How does an antibody hold on to a surface that mixes acidic, basic and neutral polar side chains with a few hydrophobic ones, so that a charge welcome beside one residue may be repelled by the next? That was the problem posed by this site on a DUF4387 domain-containing protein from Bacillaceae.

The target sequence was: MKTLKDYAYMLRSKNAGPFNLTFDIIFHNQESYLKVVNSYIISQDKIAELYGCDPEQVQIYEYEKVSSIKISIPRRYPSGDIHDTDVFGAQQHVPLMNLEI

The starting antibody Fv was: VH: DVQLQESGPSLVKPSQTLSLTCSVTGDLVRKNFWSWIRKFPGNRLEYMGYVYNSPRLYYNPSLKSRISITRDTSKNQYYLDLNSVTTEDTATYYCANAPLDYWGQGTLVTVSA VL: DIVLTQSPATLSVTPGNSVSLSCRASQSIEDLLHWYQQKSHESPRLLIKYADELMSGIPSRFRGRGRGTRFRLSINSVETEDFGMYFCQQSAQKPLTFGGGTKLEIK

The two are predicted to dock like this:
């Protein structure tokens, strides 16, 4: 069984301003990129399911020439969750890493 | 299990629009990418395109601006519209999921005067 | 467009014998090649993805191999249920394209 981490050379999350969280996925090569893209598992609905957000607010950008995908989702801001933000900063990409392809 | 079923007219006149419906059960149309494929007489298969939420869609350039693939998530259906058909569009039309591992049974559409 | 050339066009075989079907790509597609079976009056059925990954529920007598431009589908000890059309399909480049098919028929 393969998951997204098996195809990705780099998979990172970062804050994009105060309201968005982004994930950057750089694939090992073009065939890894195409296998993931052509599985159609990376979709607004799947990402929203993984992260508990509105599918319509999920943005997915596919950059074929550089074999990479960028995903943007809205940040969640529960009151008083600074420690959750810090924890998610180190682990925010884990649900995405483990996505079965 | 996902099941797909094509429906629509079996006969269309040249220059008209061919319109087909795919009804999906066992999965939500909203959640996945959905394709149309056709098989011409002589067993030649052509991938026509897929639809998801805009702007995530694809149309085969060979069909240029004649093709439209749309969906209605409330009815759990998606659709093919092929404009300005000619007899060369006579084929068996299949709906399928985008990875092409679930297919409908196919529907023959004949384009004839 | 990537052209997939399948050979032979028709292959006649006695049940119990083994066969090998060929698919050649006009340019390298790595392992992004898939095999389908279509029996008479049925829809296509995905047998093998990514050249050699057998789909769940497909008998182990089916085996795929290849990389680059040359691919083969082998059926060890053909059974009567295996007769029909076989198509290869590539996913390396849009538009996705299919081979012209090989008809496997009883000898």
């Amino acid at each position: 069984m393969k998951t997204l981490k098996d195809y990705a050379y780099m998979l990172r999350s970062k804050n994009a301003g105060p309201f968005n969280l982004t994930f950057d996925i750089i694939f090992h090569n073009q065939e890894s990129y195409l296998k993931v893209v052509n599985s159609y598992i990376i979709s607004q609905d799947k990402i929203a399911e993984l992260y508990g957000c509105d599918p319509e607010q999920v943005q997915i950008y596919e950059y074929e020439k550089v074999s990479s995908i960028k995903i943007s989702i809205p940040r969640r801001y529960p009151s008083g969750d600074i420690h959750d933000t810090d924890v998610f900063g180190a682990q925010q990409h884990v649900p995405l890493m483990n996505l079965e392809i | 299990d996902v099941q797909l079923q094509e429906s629509g007219p079996s006969l269309v006149k040249p220059s008209q629009t061919l319109s087909l419906t795919c009804s999906v059960t066992g999965d939500l149309v909203r959640k996945n990418f959905w394709s149309w494929i056709r098989k011409f007489p002589g067993n030649r298969l052509e991938y026509m395109g897929y639809v998801y939420n805009s702007p995530r869609l694809y149309y085969n350039p060979s069909l240029k601006s004649r093709i439209s693939i749309t969906r209605d998530t409330s009815k759990n259906q998606y659709y093919l519209d092929l404009n300005s058909v000619t007899t060369e569009d006579t084929a068996t039309y299949y709906c399928a999921n985008a990875p092409l591992d679930y297919w409908g049974q196919g529907t023959l559409v004949t384009v004839s005067a | 467009d990537i052209v997939l050339t399948q050979s032979p066009a028709t292959l006649s075989v006695t049940p119990g014998n083994s066969v090998s079907l060929s698919c050649r790509a006009s340019q390298s597609i790595e392992d992004l090649l898939h095999w389908y079976q279509q029996k008479s009056h049925e829809s296509p059925r995905l047998l093998i993805k990514y050249a050699d990954e057998l789909m769940s529920g497909i008998p182990s007598r089916f085996r795929g191999r290849g990389r680059g431009t040359r691919f083969r589908l082998s059926i060890n000890s053909v059974e009567t249920e295996d007769f029909g059309m076989y198509f290869c399909q590539q996913s390396a480049q849009k538009p996705l394209t299919f081979g012209g098919g090989t008809k496997l028929e009883i000898k």

Numbering runs sequentially along each chain and follows no antibody scheme. All structures and effects here came from computation, and none was measured in an experiment.

At the start, the light chain faced a target helix carrying Glu31, Leu34, Lys35 and Asn38. The heavy chain covered the target's loop residues Tyr40 and Ser43, along with Gln44, Asp45 and Glu62.

The first step was light-chain A92Y, in CDR-L3, and this variant was predicted to bind the target better than the starting design. Alanine had only grazed the target's Leu34. Tyrosine packed against that leucine and hydrogen-bonded to the target's Gln30, so its larger side chain apparently reached surface that a methyl group could not. It became the running best.

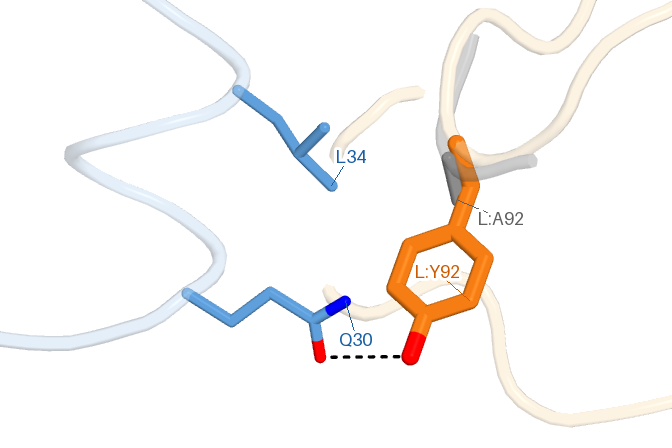
Light-chain A92Y beside target Gln30 and Leu34, with the old side chain gray, the new one orange and target residues blue. These views use one predicted model apiece and draw its polar contacts as dashes; the description keeps to bonds found in a majority of the models.

Next to be evaluated was light-chain M55E, in CDR-L2, and the result was a looser predicted binder than the running best. Neither methionine nor glutamate made steady contact with the target, so the contacts did not explain the loss. Methionine stayed.

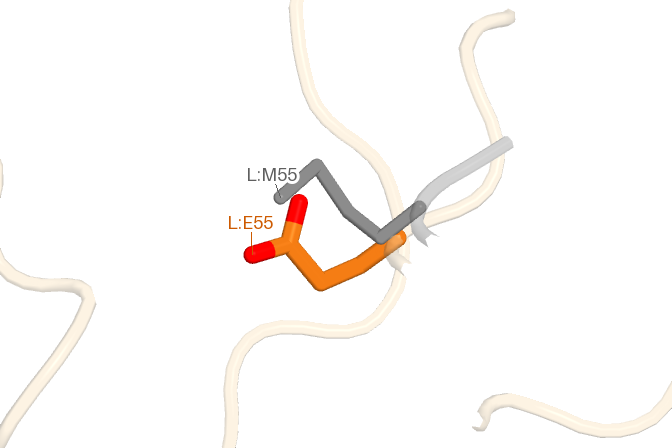
Light-chain M55E, with no target residue close enough to draw.

Light-chain Q93E, in CDR-L3, was classed as neutral for predicted affinity. Both side chains lacked a lasting target contact, which presumably left the new charge with little to act on. Glutamine was retained.

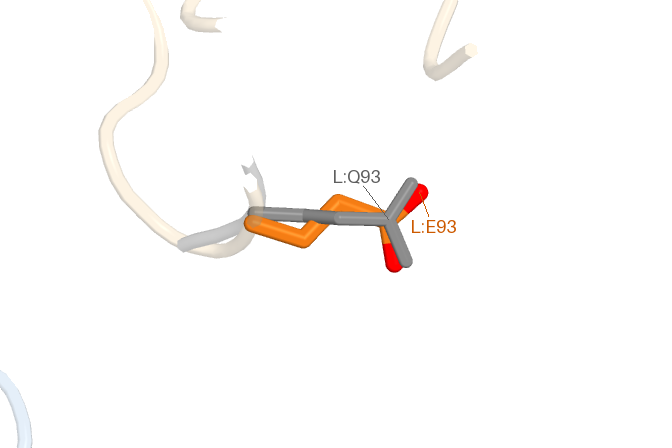
Light-chain Q93E, with no target residue within drawing range.

When light-chain Y92N was introduced, the computed verdict for binding was impairment. Asparagine lost the hydrogen bond to the target's Gln30 and only brushed Leu34, much as alanine had. A short polar side chain seemed a poor replacement for the ring, and tyrosine stayed.

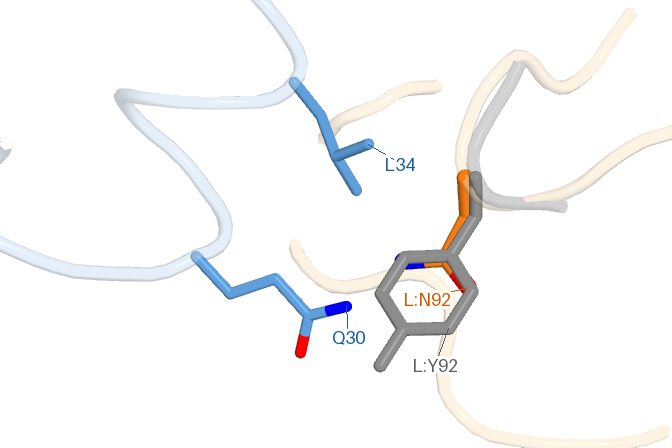
Light-chain Y92N beside target Gln30 and Leu34.

The heavy-chain P55R variant, altered in CDR-H2, was a better predicted binder than the running best. Proline had made no steady contact, and arginine only skimmed the target's Gln44, but nearby heavy-chain Asn53 gained a hydrogen bond to that glutamine. The benefit may therefore have been indirect, with the loop settling differently once free of proline's constraint. Arg55 was carried forward.

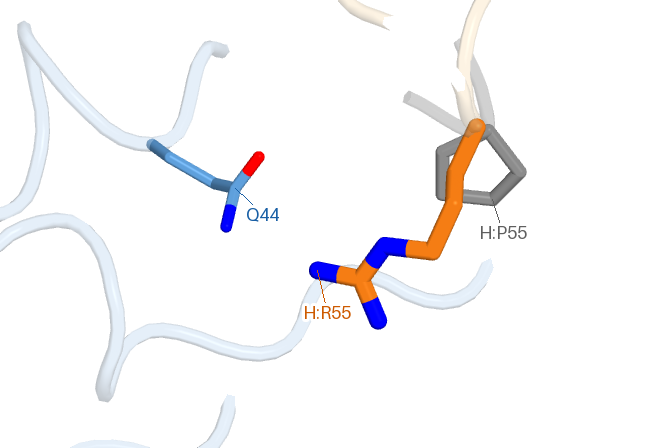
Heavy-chain P55R near target Gln44.

Then came heavy-chain N32H, in CDR-H1, which was modelled to bind about as tightly as the running best. Neither asparagine nor histidine engaged the target steadily, and the substitution was not adopted.

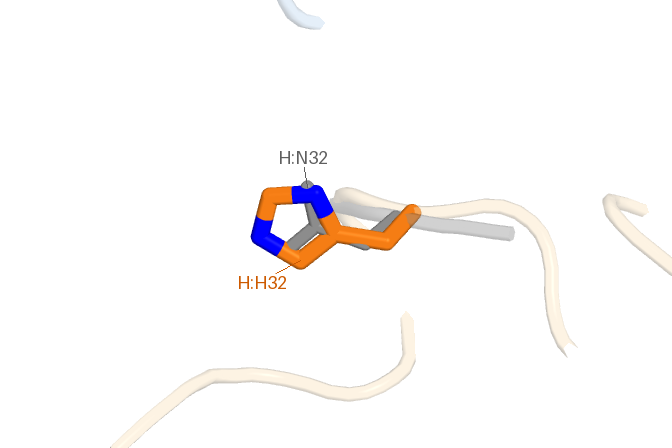
Heavy-chain N32H, with no target residue near enough to show.

Heavy-chain A98L, in CDR-H3, fell into the class that reduced predicted affinity. Leucine packed against the target's Tyr40, as alanine had. However, heavy-chain Pro99 lost its own packing on that ring, and light-chain Tyr92 lost its hydrogen bond to the target's Gln30. The extra bulk probably disturbed a close fit, so alanine remained.

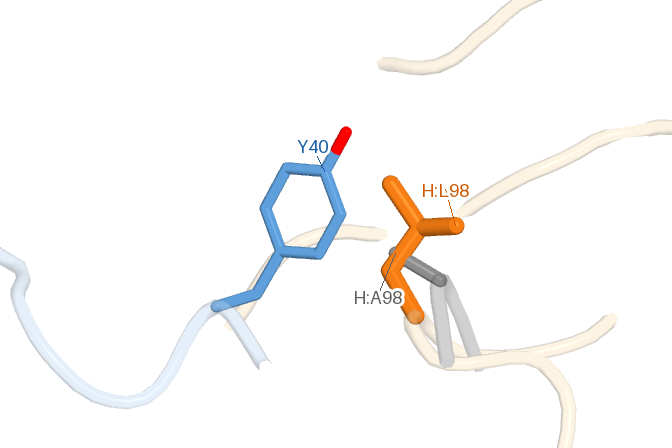
Heavy-chain A98L beside target Tyr40.

With heavy-chain F33L introduced in CDR-H1, the predicted verdict was severe impairment. Phenylalanine had rested against the target's Tyr40 and Ser43. The leucine variant could not be placed on the target with confidence, so its contacts were unknown. A plausible reading was that this spot needed a broad, flat ring, and phenylalanine was kept.

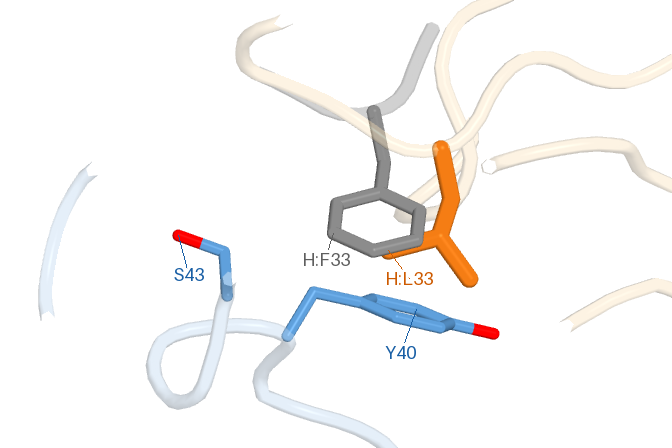
Heavy-chain F33L with target Tyr40 and Ser43.

The heavy-chain Y52H variant, in CDR-H2, was predicted to bind the target far worse than the running best. Tyrosine had packed against the target's Ser43 and Gln44 while hydrogen-bonding to both the backbone and the side chain of Asp45. With histidine, no reliable bound arrangement emerged. Its shorter ring presumably could not combine that packing with the reach of the tyrosine hydroxyl, and Tyr52 stayed.

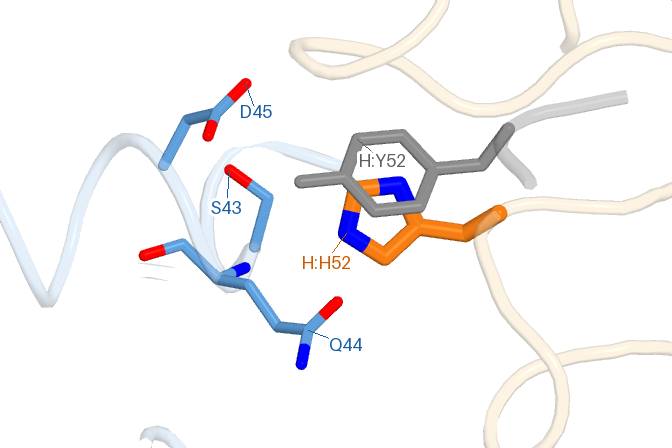
Heavy-chain Y52H with target Ser43, Gln44 and Asp45.

Evaluating light-chain Y92F gave a binder expected to be about as tight as the running best. Phenylalanine gave up the hydrogen bond to the target's Gln30 but packed against both Gln30 and Leu34. Set beside alanine and asparagine, this suggested that the aromatic ring supplied the benefit and the hydroxyl was optional. The running best kept its tyrosine.

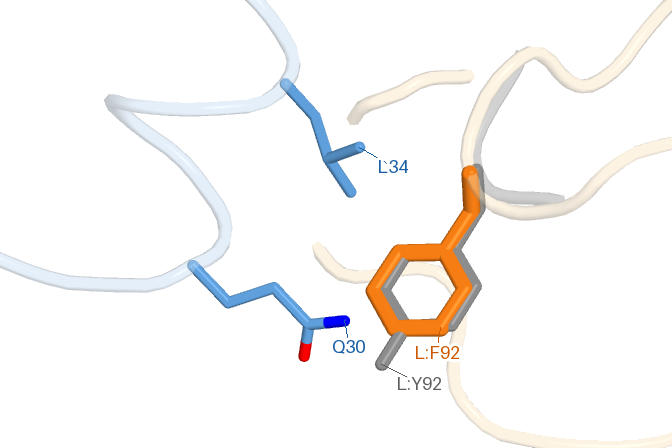
Light-chain Y92F beside target Gln30 and Leu34.

Heavy-chain R30T, in CDR-H1, was classed as lowering predicted affinity. In this comparison, arginine and threonine each made only glancing contact with the target's Asp45, so direct contacts explained little. Arginine had formed a salt bridge with that aspartate in the starting model, however, and losing its attraction to the acid may have been the cost. Arginine was retained.

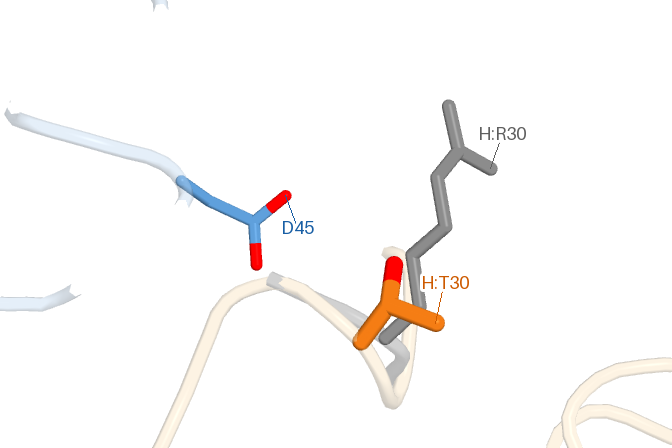
Heavy-chain R30T near target Asp45.

Once light-chain D31S was introduced in CDR-L1, the computed verdict was improvement. Aspartate had formed a salt bridge with the target's Lys35, but it also sat close to the like charge of the target's Glu31. Serine gave up the bridge and hydrogen-bonded to that glutamate, suggesting that the repulsion had outweighed the attraction.

Other contacts shifted too. Light-chain Tyr50 gained a hydrogen bond to the backbone of the target's Lys35, light-chain Tyr92 added packing on the target's Gln30, and heavy-chain Arg56 replaced Asn53 in hydrogen-bonding to the target's Gln44. Ser31 joined the running best.

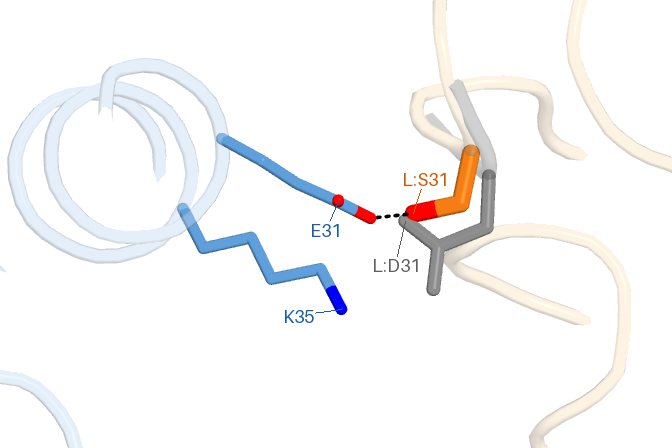
Light-chain D31S with target Glu31 and Lys35.

The light-chain S31T variant was predicted to be about as good a binder as the running best. Threonine kept the hydrogen bond to the target's Glu31, packed against it, and also hydrogen-bonded to the target's Lys35. The added contacts brought no clear gain, and serine stayed.

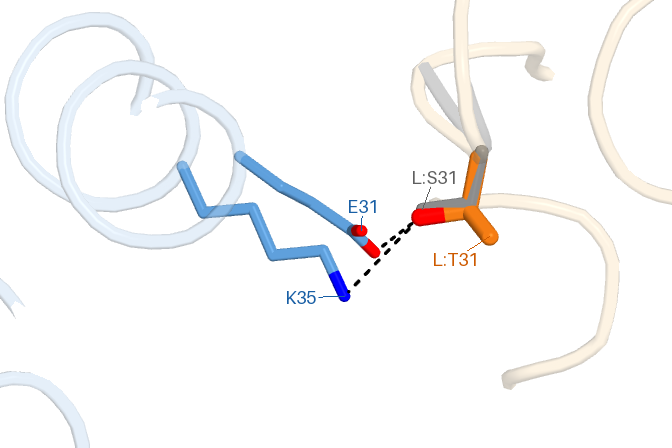
Light-chain S31T with target Glu31 and Lys35.

The next step evaluated heavy-chain F33I and yielded a far looser predicted binder than the running best. Isoleucine still packed on the target's Tyr40 but no longer on Ser43. The hydrogen bond to the target's Gln44 passed from heavy-chain Arg56 back to Asn53, and light-chain Tyr92 stopped packing on the target's Gln30. As with leucine, hydrophobicity alone seemed unable to replace the ring's shape, so phenylalanine remained.

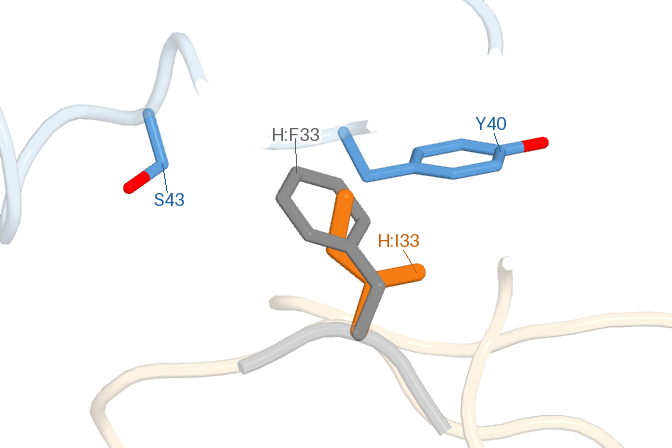
Heavy-chain F33I with target Tyr40 and Ser43.

Light-chain S91T, in CDR-L3, came out neutral for computed affinity. Serine had hydrogen-bonded through its backbone to the target's Asn38, and threonine preserved that bond while adding a side-chain one. Meanwhile, light-chain Leu32 traded packing on the target's Glu31 for packing on Lys35. The shared backbone bond may have been what mattered, and serine was kept.

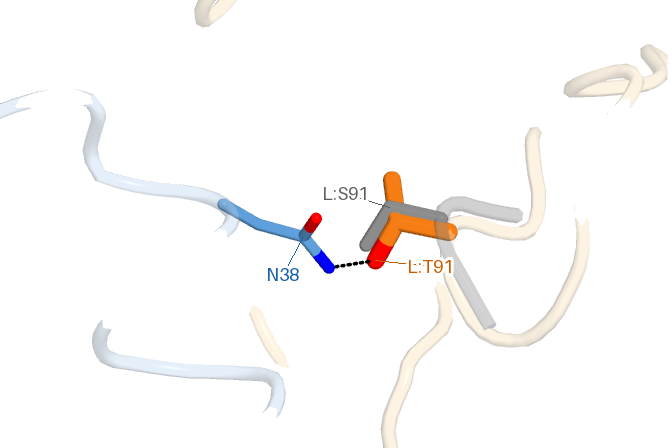
Light-chain S91T beside target Asn38.

When light-chain S31A was introduced, the predicted verdict was essentially no change. Alanine lost the hydrogen bond to the target's Glu31 and made only faint contact with it. Since alanine, serine and threonine fared alike, the earlier gain here most likely came from removing aspartate's negative charge. Serine stayed in place.

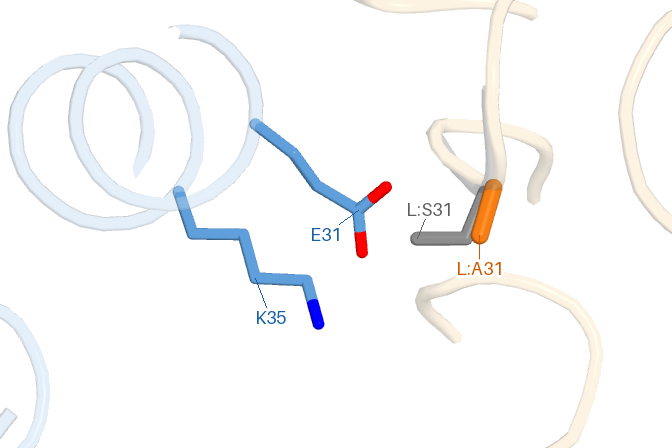
Light-chain S31A with target Glu31 and Lys35.

The best design overall thus combined light-chain A92Y and D31S with heavy-chain P55R. It was predicted to bind far better than the start, and its interface was modelled with confidence.

Its sequence was: VH: DVQLQESGPSLVKPSQTLSLTCSVTGDLVRKNFWSWIRKFPGNRLEYMGYVYNSRRLYYNPSLKSRISITRDTSKNQYYLDLNSVTTEDTATYYCANAPLDYWGQGTLVTVSA VL: DIVLTQSPATLSVTPGNSVSLSCRASQSIESLLHWYQQKSHESPRLLIKYADELMSGIPSRFRGRGRGTRFRLSINSVETEDFGMYFCQQSYQKPLTFGGGTKLEIK

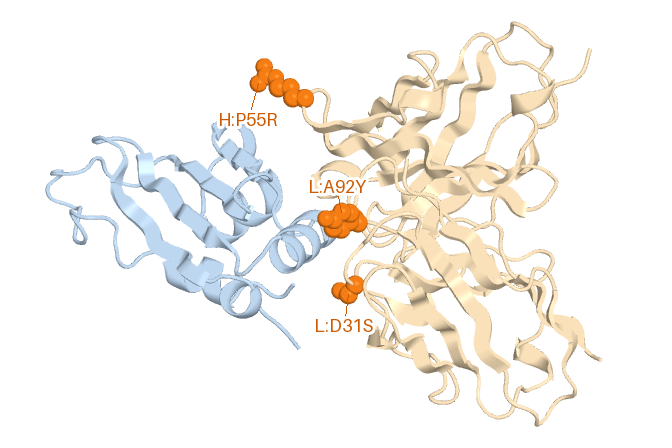
The whole final complex, with the target pale blue, the binder pale orange and side chains that differ from the start as orange spheres.

So what did this target want? In the heavy chain, the predictions favored Phe33 against the target's Tyr40 and Ser43, and Tyr52 spanning Ser43 to Asp45, as these were the positions where replacement cost most. They also favored a small heavy-chain residue 98, leaving room for Pro99 on the target's Tyr40, and arginine at heavy-chain 30 and 55. Heavy-chain Arg56 and light-chain Arg67 formed salt bridges with the target's Glu62 and Glu31 respectively, though neither arginine was varied.

In the light chain, the predictions favored an aromatic ring at 92 over the target's Gln30 and Leu34, a small uncharged residue at 31, and serine or threonine at 91 beside the target's Asn38. They argued against aliphatic replacements for heavy-chain Phe33, histidine at heavy-chain 52, bulk at heavy-chain 98, short side chains at light-chain 92 and, for reasons left unclear, glutamate at light-chain 55. They also disfavored an acid at light-chain 31, where a salt bridge to the target's Lys35 came with the target's Glu31 as a neighbour.